Scientist: The target is a PEGA domain-containing protein from Streptococcus suis. The site spans several of its strands and neighbouring loops, and the binder is a nanobody.

Target sequence: MRVTIHYPKPIKQLSSPKLPLLVDGKIAGTVTQGKILSLPITQSSVTLSIRGDKKSSIQVKDGDRVQII

Starting nanobody, our first reference: EVQLVESGGGLVQPGGSLRLSCAASGFTFSDYYMSWVRQAPGKGLEWIGRIDIDGDPDYNPSLKSLVTISRDNSKNTLYLQMNSLRAEDTATYYCARNRFAFTGENVPASSGMDYWGQGTTVTVSS

Backbone model:
């Protein structure tokens, strides 16, 4: 089971920062800006969030495609 | 109301150092990633770096050796330390608050910065 995460990069930005991702509150991977990450999940529905950002989260299911903005 | 106020800009000689500050108000500073961005005269915006809520920074690779970003959450203040300054570092320096959100497909890309300061000007000249 996998979720696809895109962290798009504005055309004016010259660097590709990384964001650490949490699945159900636990470190699960990083996404590089301008890249797509295929993230494995062990349950059919999980909560994605960004480590160090208390205000963003989303519930996702197998096969979902989301963007970080 | 969210406010970000940069300070510490001015005239410095080549090879000098400068520390900029960004005073934040109107939001819970400790809950947000923060960024520094600069714009040289007649040029586009150049992202300098970003710092997370734990104080862990991530930098533009071309500037990494020249800058240090830090934060003091007890003072609601973001800092930019710049060393070995050159004429090409002459710019207006902005702090910005990062706002990340998850969306569905086909949403236009954004910088992830929702509020910006007015900027402080650094001039590097002999």
């Amino acid at each position: 089971m996998r979720v696809t995460i895109h962290y798009p990069k504005p055309i004016k930005q010259l660097s590709s920062p990384k964001l650490p991702l949490l699945v159900d509150g636990k470190i699960a991977g990083t996404v590089t800006q301008g890249k797509i990450l295929s993230l494995p999940i062990t349950q059919s529905s999980v909560t994605l969030s960004i480590r160090g950002d208390k205000k963003s989260s989303i519930q996702v299911k197998d096969g979902d495609r989301v963007q970080i903005i | 109301e969210v406010q970000l106020v940069e300070s510490g800009g001015g005239l410095v000689q080549p090879g000098g150092s400068l520390r900029l500050s960004c005073a934040a108000s109107g939001f819970t500073f400790s809950d947000y990633y923060m960024s520094w961005v600069r714009q040289a005269p007649g040029k586009g915006l150049e992202w300098i770096g970003r710092i997370d809520i734990d104080g862990d920074p991530d930098y533009n690779p071309s500037l990494k050796s020249l800058v240090t970003i830090s934060r003091d959450n007890s003072k609601n203040t973001l800092y930019l330390q710049m060393n070995s300054l050159r004429a090409e570092d002459t710019a207006t320096y902005y702090c910005a608050r990062n706002r990340f959100a998850f969306t569905g497909e086909n949403v236009p890309a954004s910088s992830g910065m929702d509020y910006w300061g007015q900027g402080t000007t650094v001039t590097v000249s002999s």

Colleague: The structures and outcomes here all come from computer predictions, not from an assay. Numbering runs sequentially along each chain, without an antibody scheme.

Scientist: What do R99T, E105S and S111Y do together in CDR3?

Colleague: Binder Glu105 forms a salt bridge with target Arg65, while Arg99 and Ser111 only graze the target. Predicted binding is reduced. No reliable complex emerges, so the cause stays open.

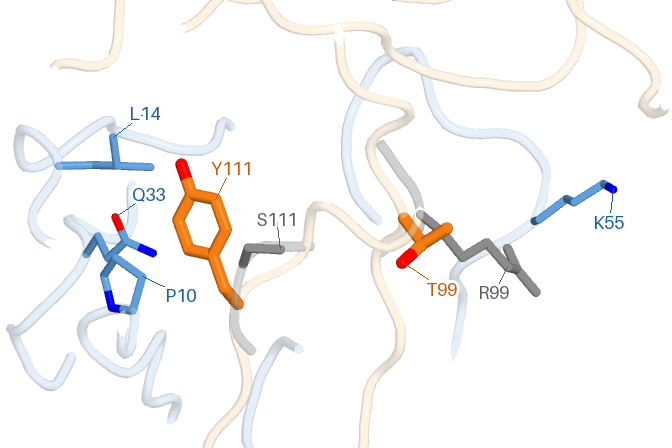
S111Y and R99T near target Pro10, Leu14, Gln33 and Lys55, with old side chains gray, new ones orange and target residues blue. In every panel, a dashed line is a polar contact in that particular model; only those that persist from model to model count as bonds in the text.

Scientist: And E105D alone?

Colleague: This shortens the side chain paired with target Arg65, and predicted binding is essentially unchanged. Asp105 hardly reaches the arginine, suggesting that the salt bridge is dispensable. The reference keeps glutamate.

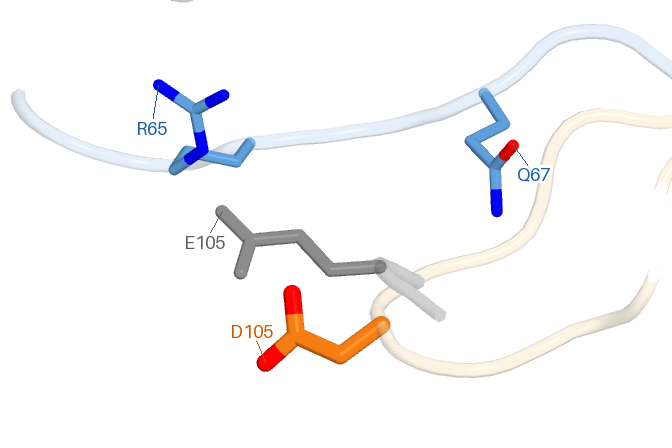
E105D beside target Arg65 and Gln67.

Scientist: What about E105Y?

Colleague: With a ring replacing that same acid, computed binding goes down. The pose is uncertain, but since aspartate is tolerated, added bulk or lost negative charge may be responsible.

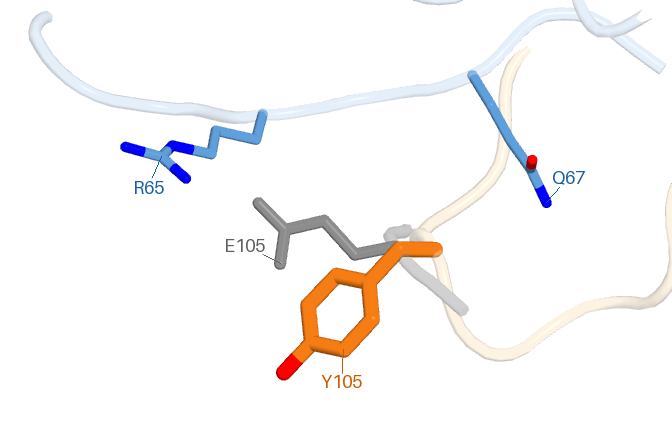
E105Y beside target Arg65 and Gln67.

Scientist: How does Y33F fare in CDR1?

Colleague: Binder Tyr33 hydrogen-bonds to the backbone of target Arg51 and rests against Gly52. The mutant is predicted to bind worse. Its placement is unresolved, but phenylalanine lacks only the hydroxyl, so that bond probably matters.

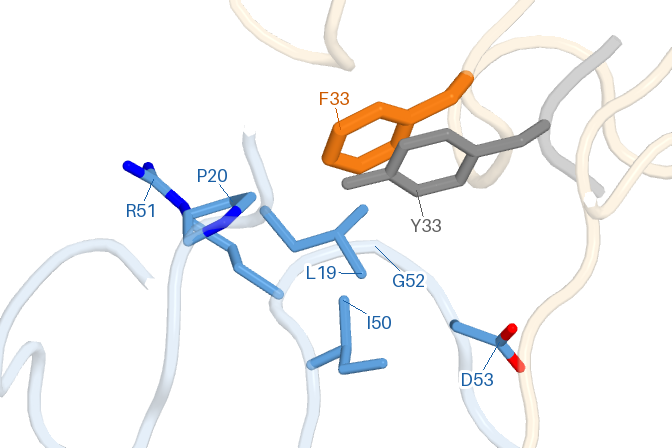
Y33F near target Ile50, Arg51 and Gly52.

Scientist: And Y33P?

Colleague: This removes both the hydroxyl and the ring lying on target Gly52. It scores below the reference, without a dependable pose. Proline cannot supply the hydrogen bond and may also distort the loop.

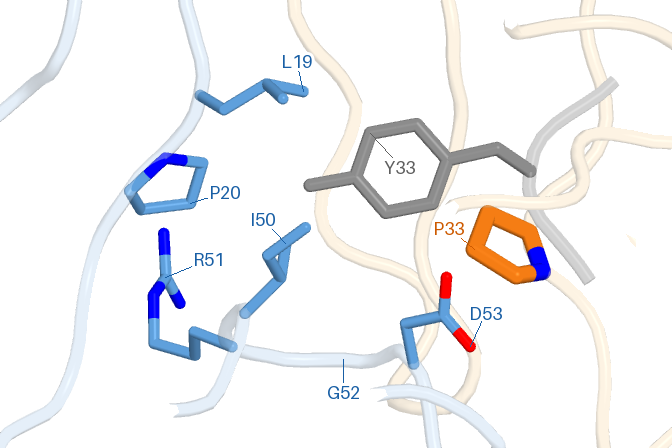
Y33P near target Ile50, Arg51 and Gly52.

Scientist: What happens with D52Q, I53T and F100E?

Colleague: Binder Asp52 pairs with target Arg51, Ile53 touches target Gly52, and Phe100 sits against target Leu19, Ile50 and Ile68. The mutant underperforms in silico. Its contacts are unclear; a charge on that hydrophobic patch is plausibly costly, though no edit is isolated.

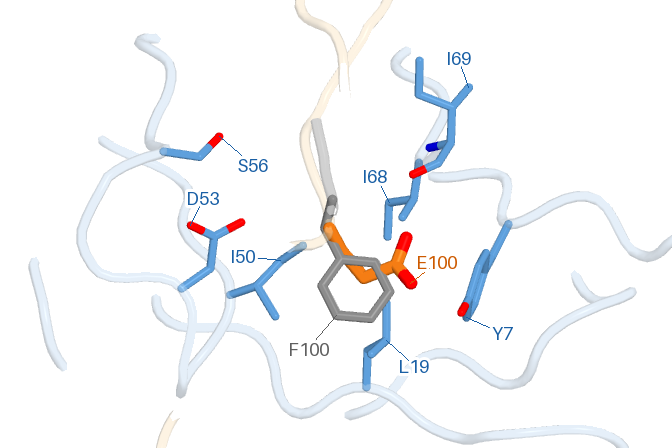
F100E among target Leu19, Ile50 and Ile68.

Scientist: What about D58R in CDR2?

Colleague: Binder Asp58 only brushes target Pro17 and Lys18. Predicted binding is reduced. Repulsion from that lysine is possible, but there is no trustworthy structure to support it.

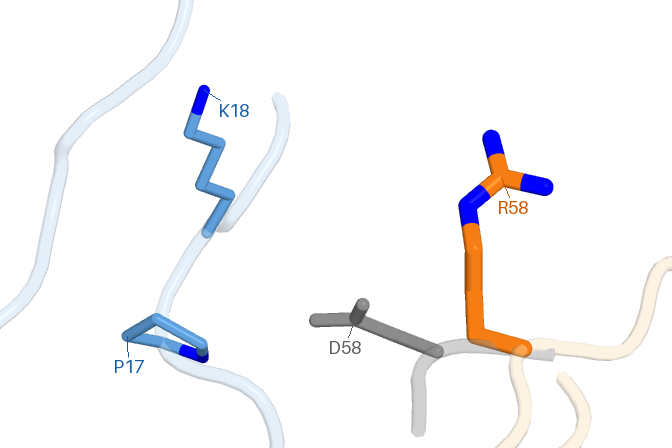
D58R beside target Pro17 and Lys18.

Scientist: And I53Y, in the same loop?

Colleague: Binder Ile53 lies against target Gly52. Computed binding goes down, and the mutant cannot be placed reliably. A large ring may fit poorly so near the target's backbone.

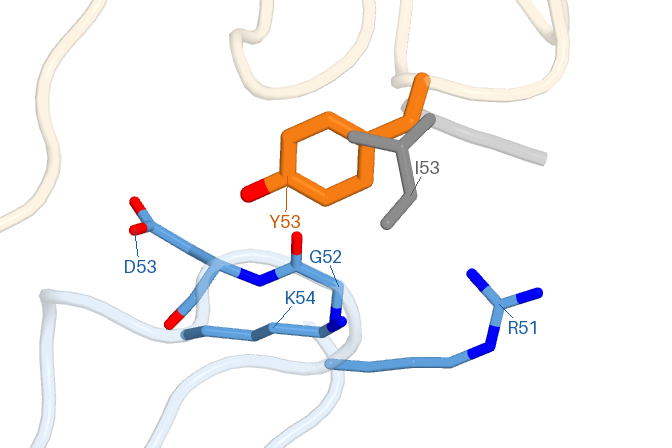
I53Y near target Gly52, Asp53 and Lys54.

Scientist: How about Y32Q, A101D and V107I?

Colleague: Binder Tyr32 skims target Lys55, while Ala101 and Val107 use their backbones to hydrogen-bond with target Ile69 and Gln67, respectively. This mutant scores below the reference. With its geometry unsettled, the contacts offer no explanation.

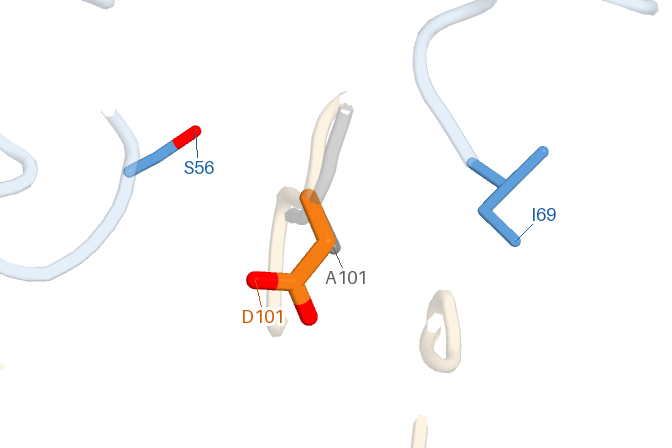
A101D near target Ser56 and Ile69.

Scientist: What do D56Y, A101K and G104R do?

Colleague: Binder Asp56 has no lasting contact, Ala101 makes that backbone bond, and the Gly104 backbone bonds to target Gln67. Predicted binding is greatly improved, and this mutant becomes the reference.

Binder Arg104 lies along target Ile58, hydrogen-bonds to the Gln59 backbone and forms a salt bridge with Asp64. Binder Lys101 keeps the backbone bond, and Tyr56 finds no steady partner. Elsewhere, binder Asp31 gains a salt bridge to target Lys55, while binder Asp54 and Glu105 lose theirs. Arginine's long stem and charged tip seem suited to a hydrophobic surface beside an acid, but the three edits share the credit.

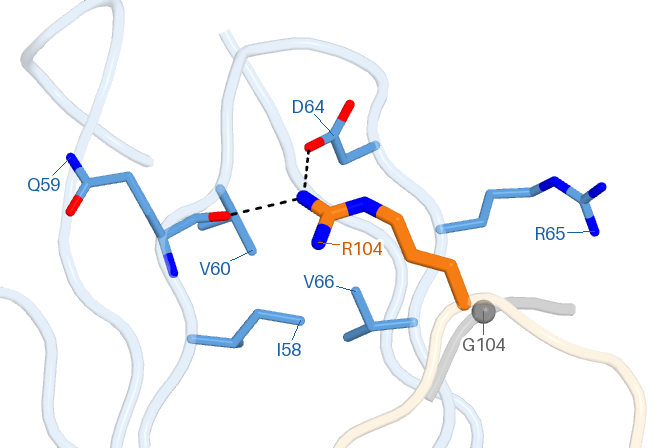
G104R near target Ile58, Gln59 and Asp64.

Scientist: From there, what about D31N, T103V and R104K?

Colleague: Binder Asp31 pairs with target Lys54 and Lys55. Thr103 bonds backbone to backbone with target Gln67 and touches Ile69, and Arg104 has the contacts just described. The mutant is predicted to bind far worse. Val103 and Lys104 preserve the main contacts, whereas Asn31 loses its salt bridges. That loss may contribute here, but it cannot be separated from the other edits.

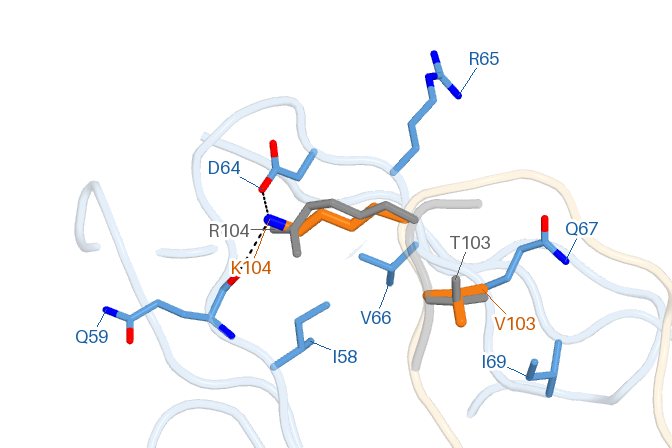
R104K and T103V near target Ile58, Asp64, Gln67 and Ile69.

Scientist: And Y33Q, F100Y and F102P?

Colleague: Binder Tyr33 and Phe100 both cover target Leu19 and Ile50, while Phe102 nestles among target residues including Leu48, Ile50, Ile58 and Ile68. Computed binding goes down sharply, and no convincing pose remains. Changing all three aromatics probably disrupts the hydrophobic centre of the interface.

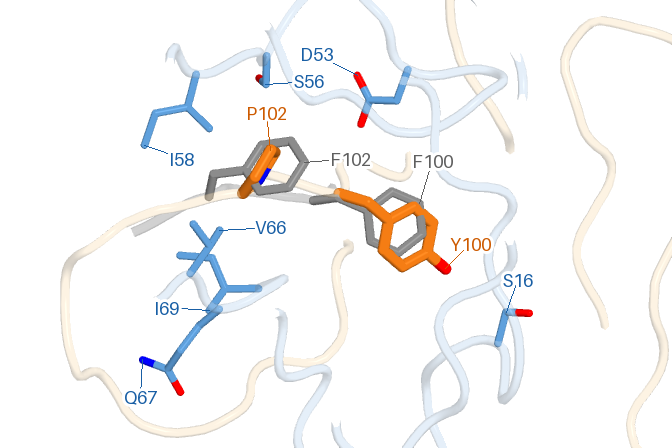
F102P and F100Y near target Ser56, Ile58 and Ile69.

Scientist: What does I53S do?

Colleague: In this reference, binder Ile53 leans on target Gly52 and Lys54. The mutant outperforms it in silico by a wide margin and becomes the new reference. Ser53 hydrogen-bonds to the target Gly52 backbone through both its own backbone and its hydroxyl, and binder Asp31 gains a backbone bond with target Lys54. A small polar residue probably lets the loops settle together, which also fits tyrosine's poorer result here.

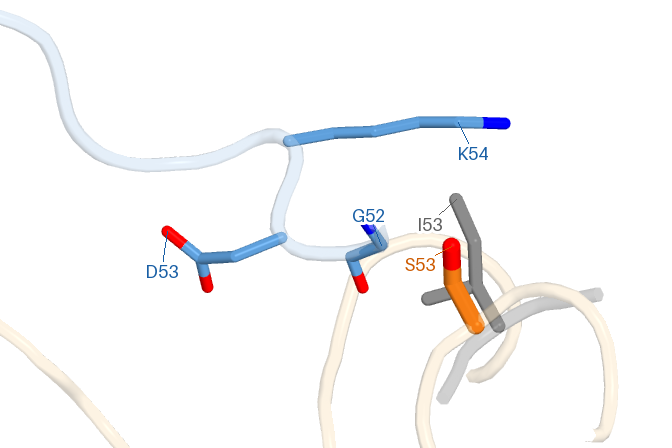
I53S beside target Gly52, Asp53 and Lys54.

Scientist: How do Y33R, D54I and S111T fare?

Colleague: Binder Tyr33 covers target Leu19, Ile50, Gly52 and Asp53, while binder Asp54 and Ser111 make only glancing contact. Predicted binding is strongly reduced. Arg33 still bonds to the target Arg51 backbone but loses the ring's packing. Ile54 has no stable partner, and Thr111 meets target Leu14. Binder Arg50, Ser53 and Asp58 also lose hydrogen bonds, so the cost may be spread across the interface.

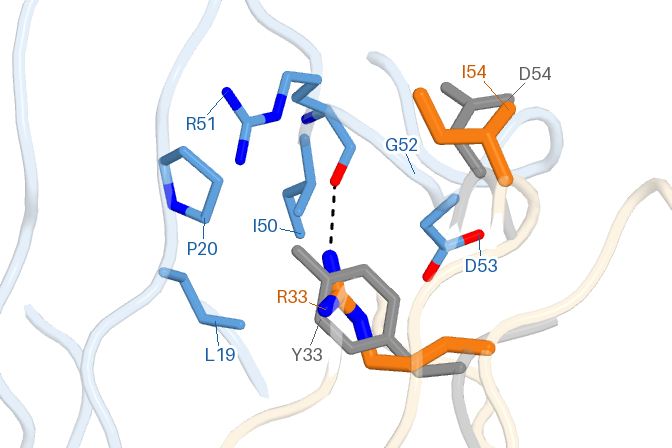
Y33R and D54I near target Leu19, Ile50, Arg51 and Gly52.

Scientist: What about Y33F with T103N and A109V?

Colleague: Binder Tyr33 bonds to target Arg51, Thr103 touches target Ile69, and Ala109 rests on target Pro8 through Pro10. The mutant scores far below the reference. Phe33 keeps its packing without the hydrogen bond, Asn103 keeps its backbone bond without the Ile69 contact, and Val109 packs as alanine does. Given the result for Y33F alone, the missing hydroxyl likely explains part of the drop.

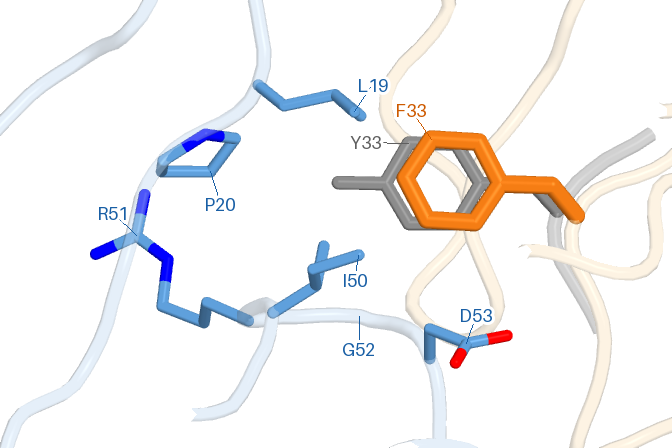
Y33F near target Leu19, Ile50, Arg51 and Asp53.

Scientist: And D31S, T103Y and R104Y?

Colleague: Binder Asp31 and Arg104 form salt bridges with target Lys55 and Asp64, respectively, and Thr103 pairs with the target Gln67 backbone. Predicted binding is about the same, so the reference stays. Both bridges vanish, yet all three positions keep their hydrogen bonds to the target's backbone and their packing. Tyr104 also reaches target Val66, binder Asp52 pairs with target Arg51, and binder Asn106 bonds to target Gln67. These gains may offset the losses.

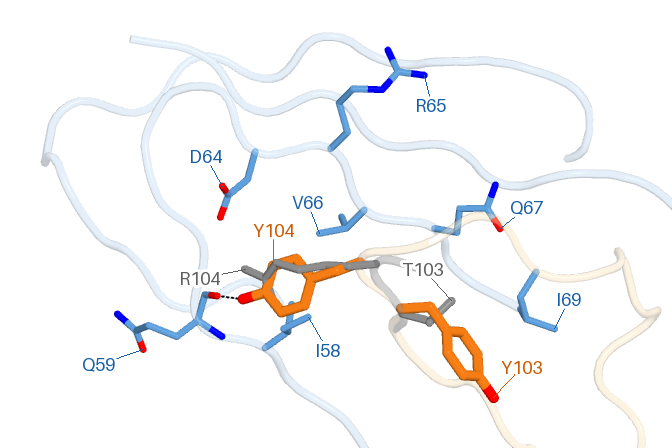
R104Y and T103Y near target Ile58, Val66, Gln67 and Ile69.

Scientist: What happens with Y32D, R50L and R104Q?

Colleague: Binder Tyr32 rests on target Lys55. Binder Arg50 hydrogen-bonds to target Tyr7 and the Lys18 backbone, and Arg104 spans target Ile58, Gln59 and Asp64. Computed binding goes down. Asp32 sits near the like-charged target Asp53, Leu50 loses the hydrogen bonds, and Gln104 merely contacts target Val66. Any of these could contribute, despite new salt bridges from binder Asp52 and Asp58.

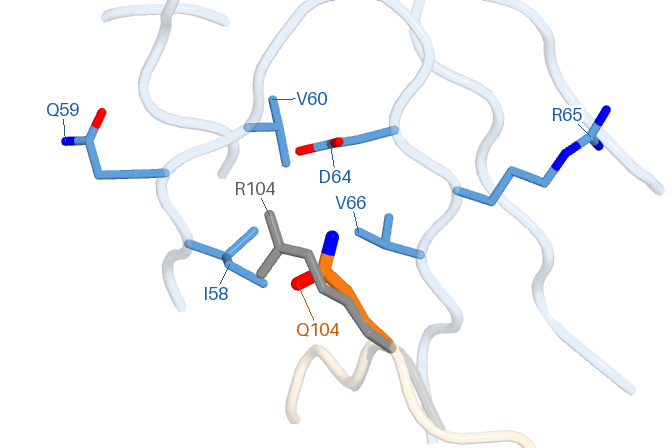
R104Q near target Ile58, Asp64 and Val66.

Scientist: Which design is best overall?

Colleague: The one carrying I53S, D56Y, A101K and G104R. It is predicted to bind far better than the start, with a confidently modelled interface.

Its sequence: EVQLVESGGGLVQPGGSLRLSCAASGFTFSDYYMSWVRQAPGKGLEWIGRIDSDGYPDYNPSLKSLVTISRDNSKNTLYLQMNSLRAEDTATYYCARNRFKFTRENVPASSGMDYWGQGTTVTVSS

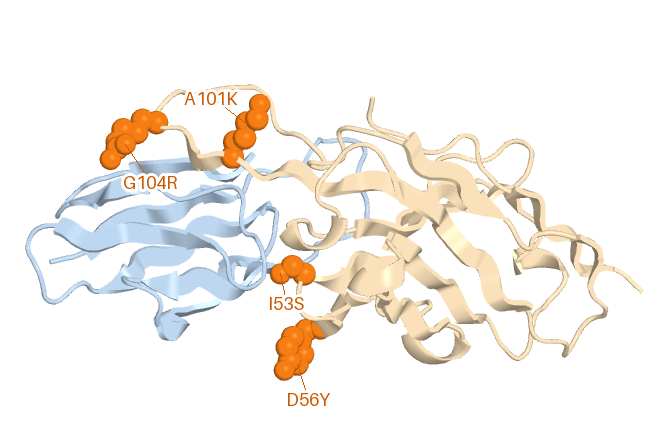
The whole final complex, with the target pale blue, the binder pale orange and side chains that differ from the start as orange spheres.

Scientist: So what does this target want from a binder?

Colleague: The predictions favor an aromatic centre surrounded by hydrogen bonds to the target's backbone. Binder Phe100 and Phe102 cover the hydrophobic patch around target Ile50 and Ile68, though neither is edited alone. Binder position 33 does best as tyrosine, offering both ring and hydroxyl, and position 53 as a small, polar serine beside target Gly52.

Binder positions 101 and 103 pair with the target strand through their backbones. Position 104 appears to suit a long side chain that lies on target Ile58 and bonds to Gln59, while binder Arg50 holds target Tyr7 and Lys18. Individual salt bridges seem more negotiable.

On the binder, the predictions argue against replacing Tyr33, placing tyrosine at 53 or 105, or putting arginine at 58. Less directly, the combined edits warn against charge or proline in the aromatic centre, and against an acid next to target Asp53.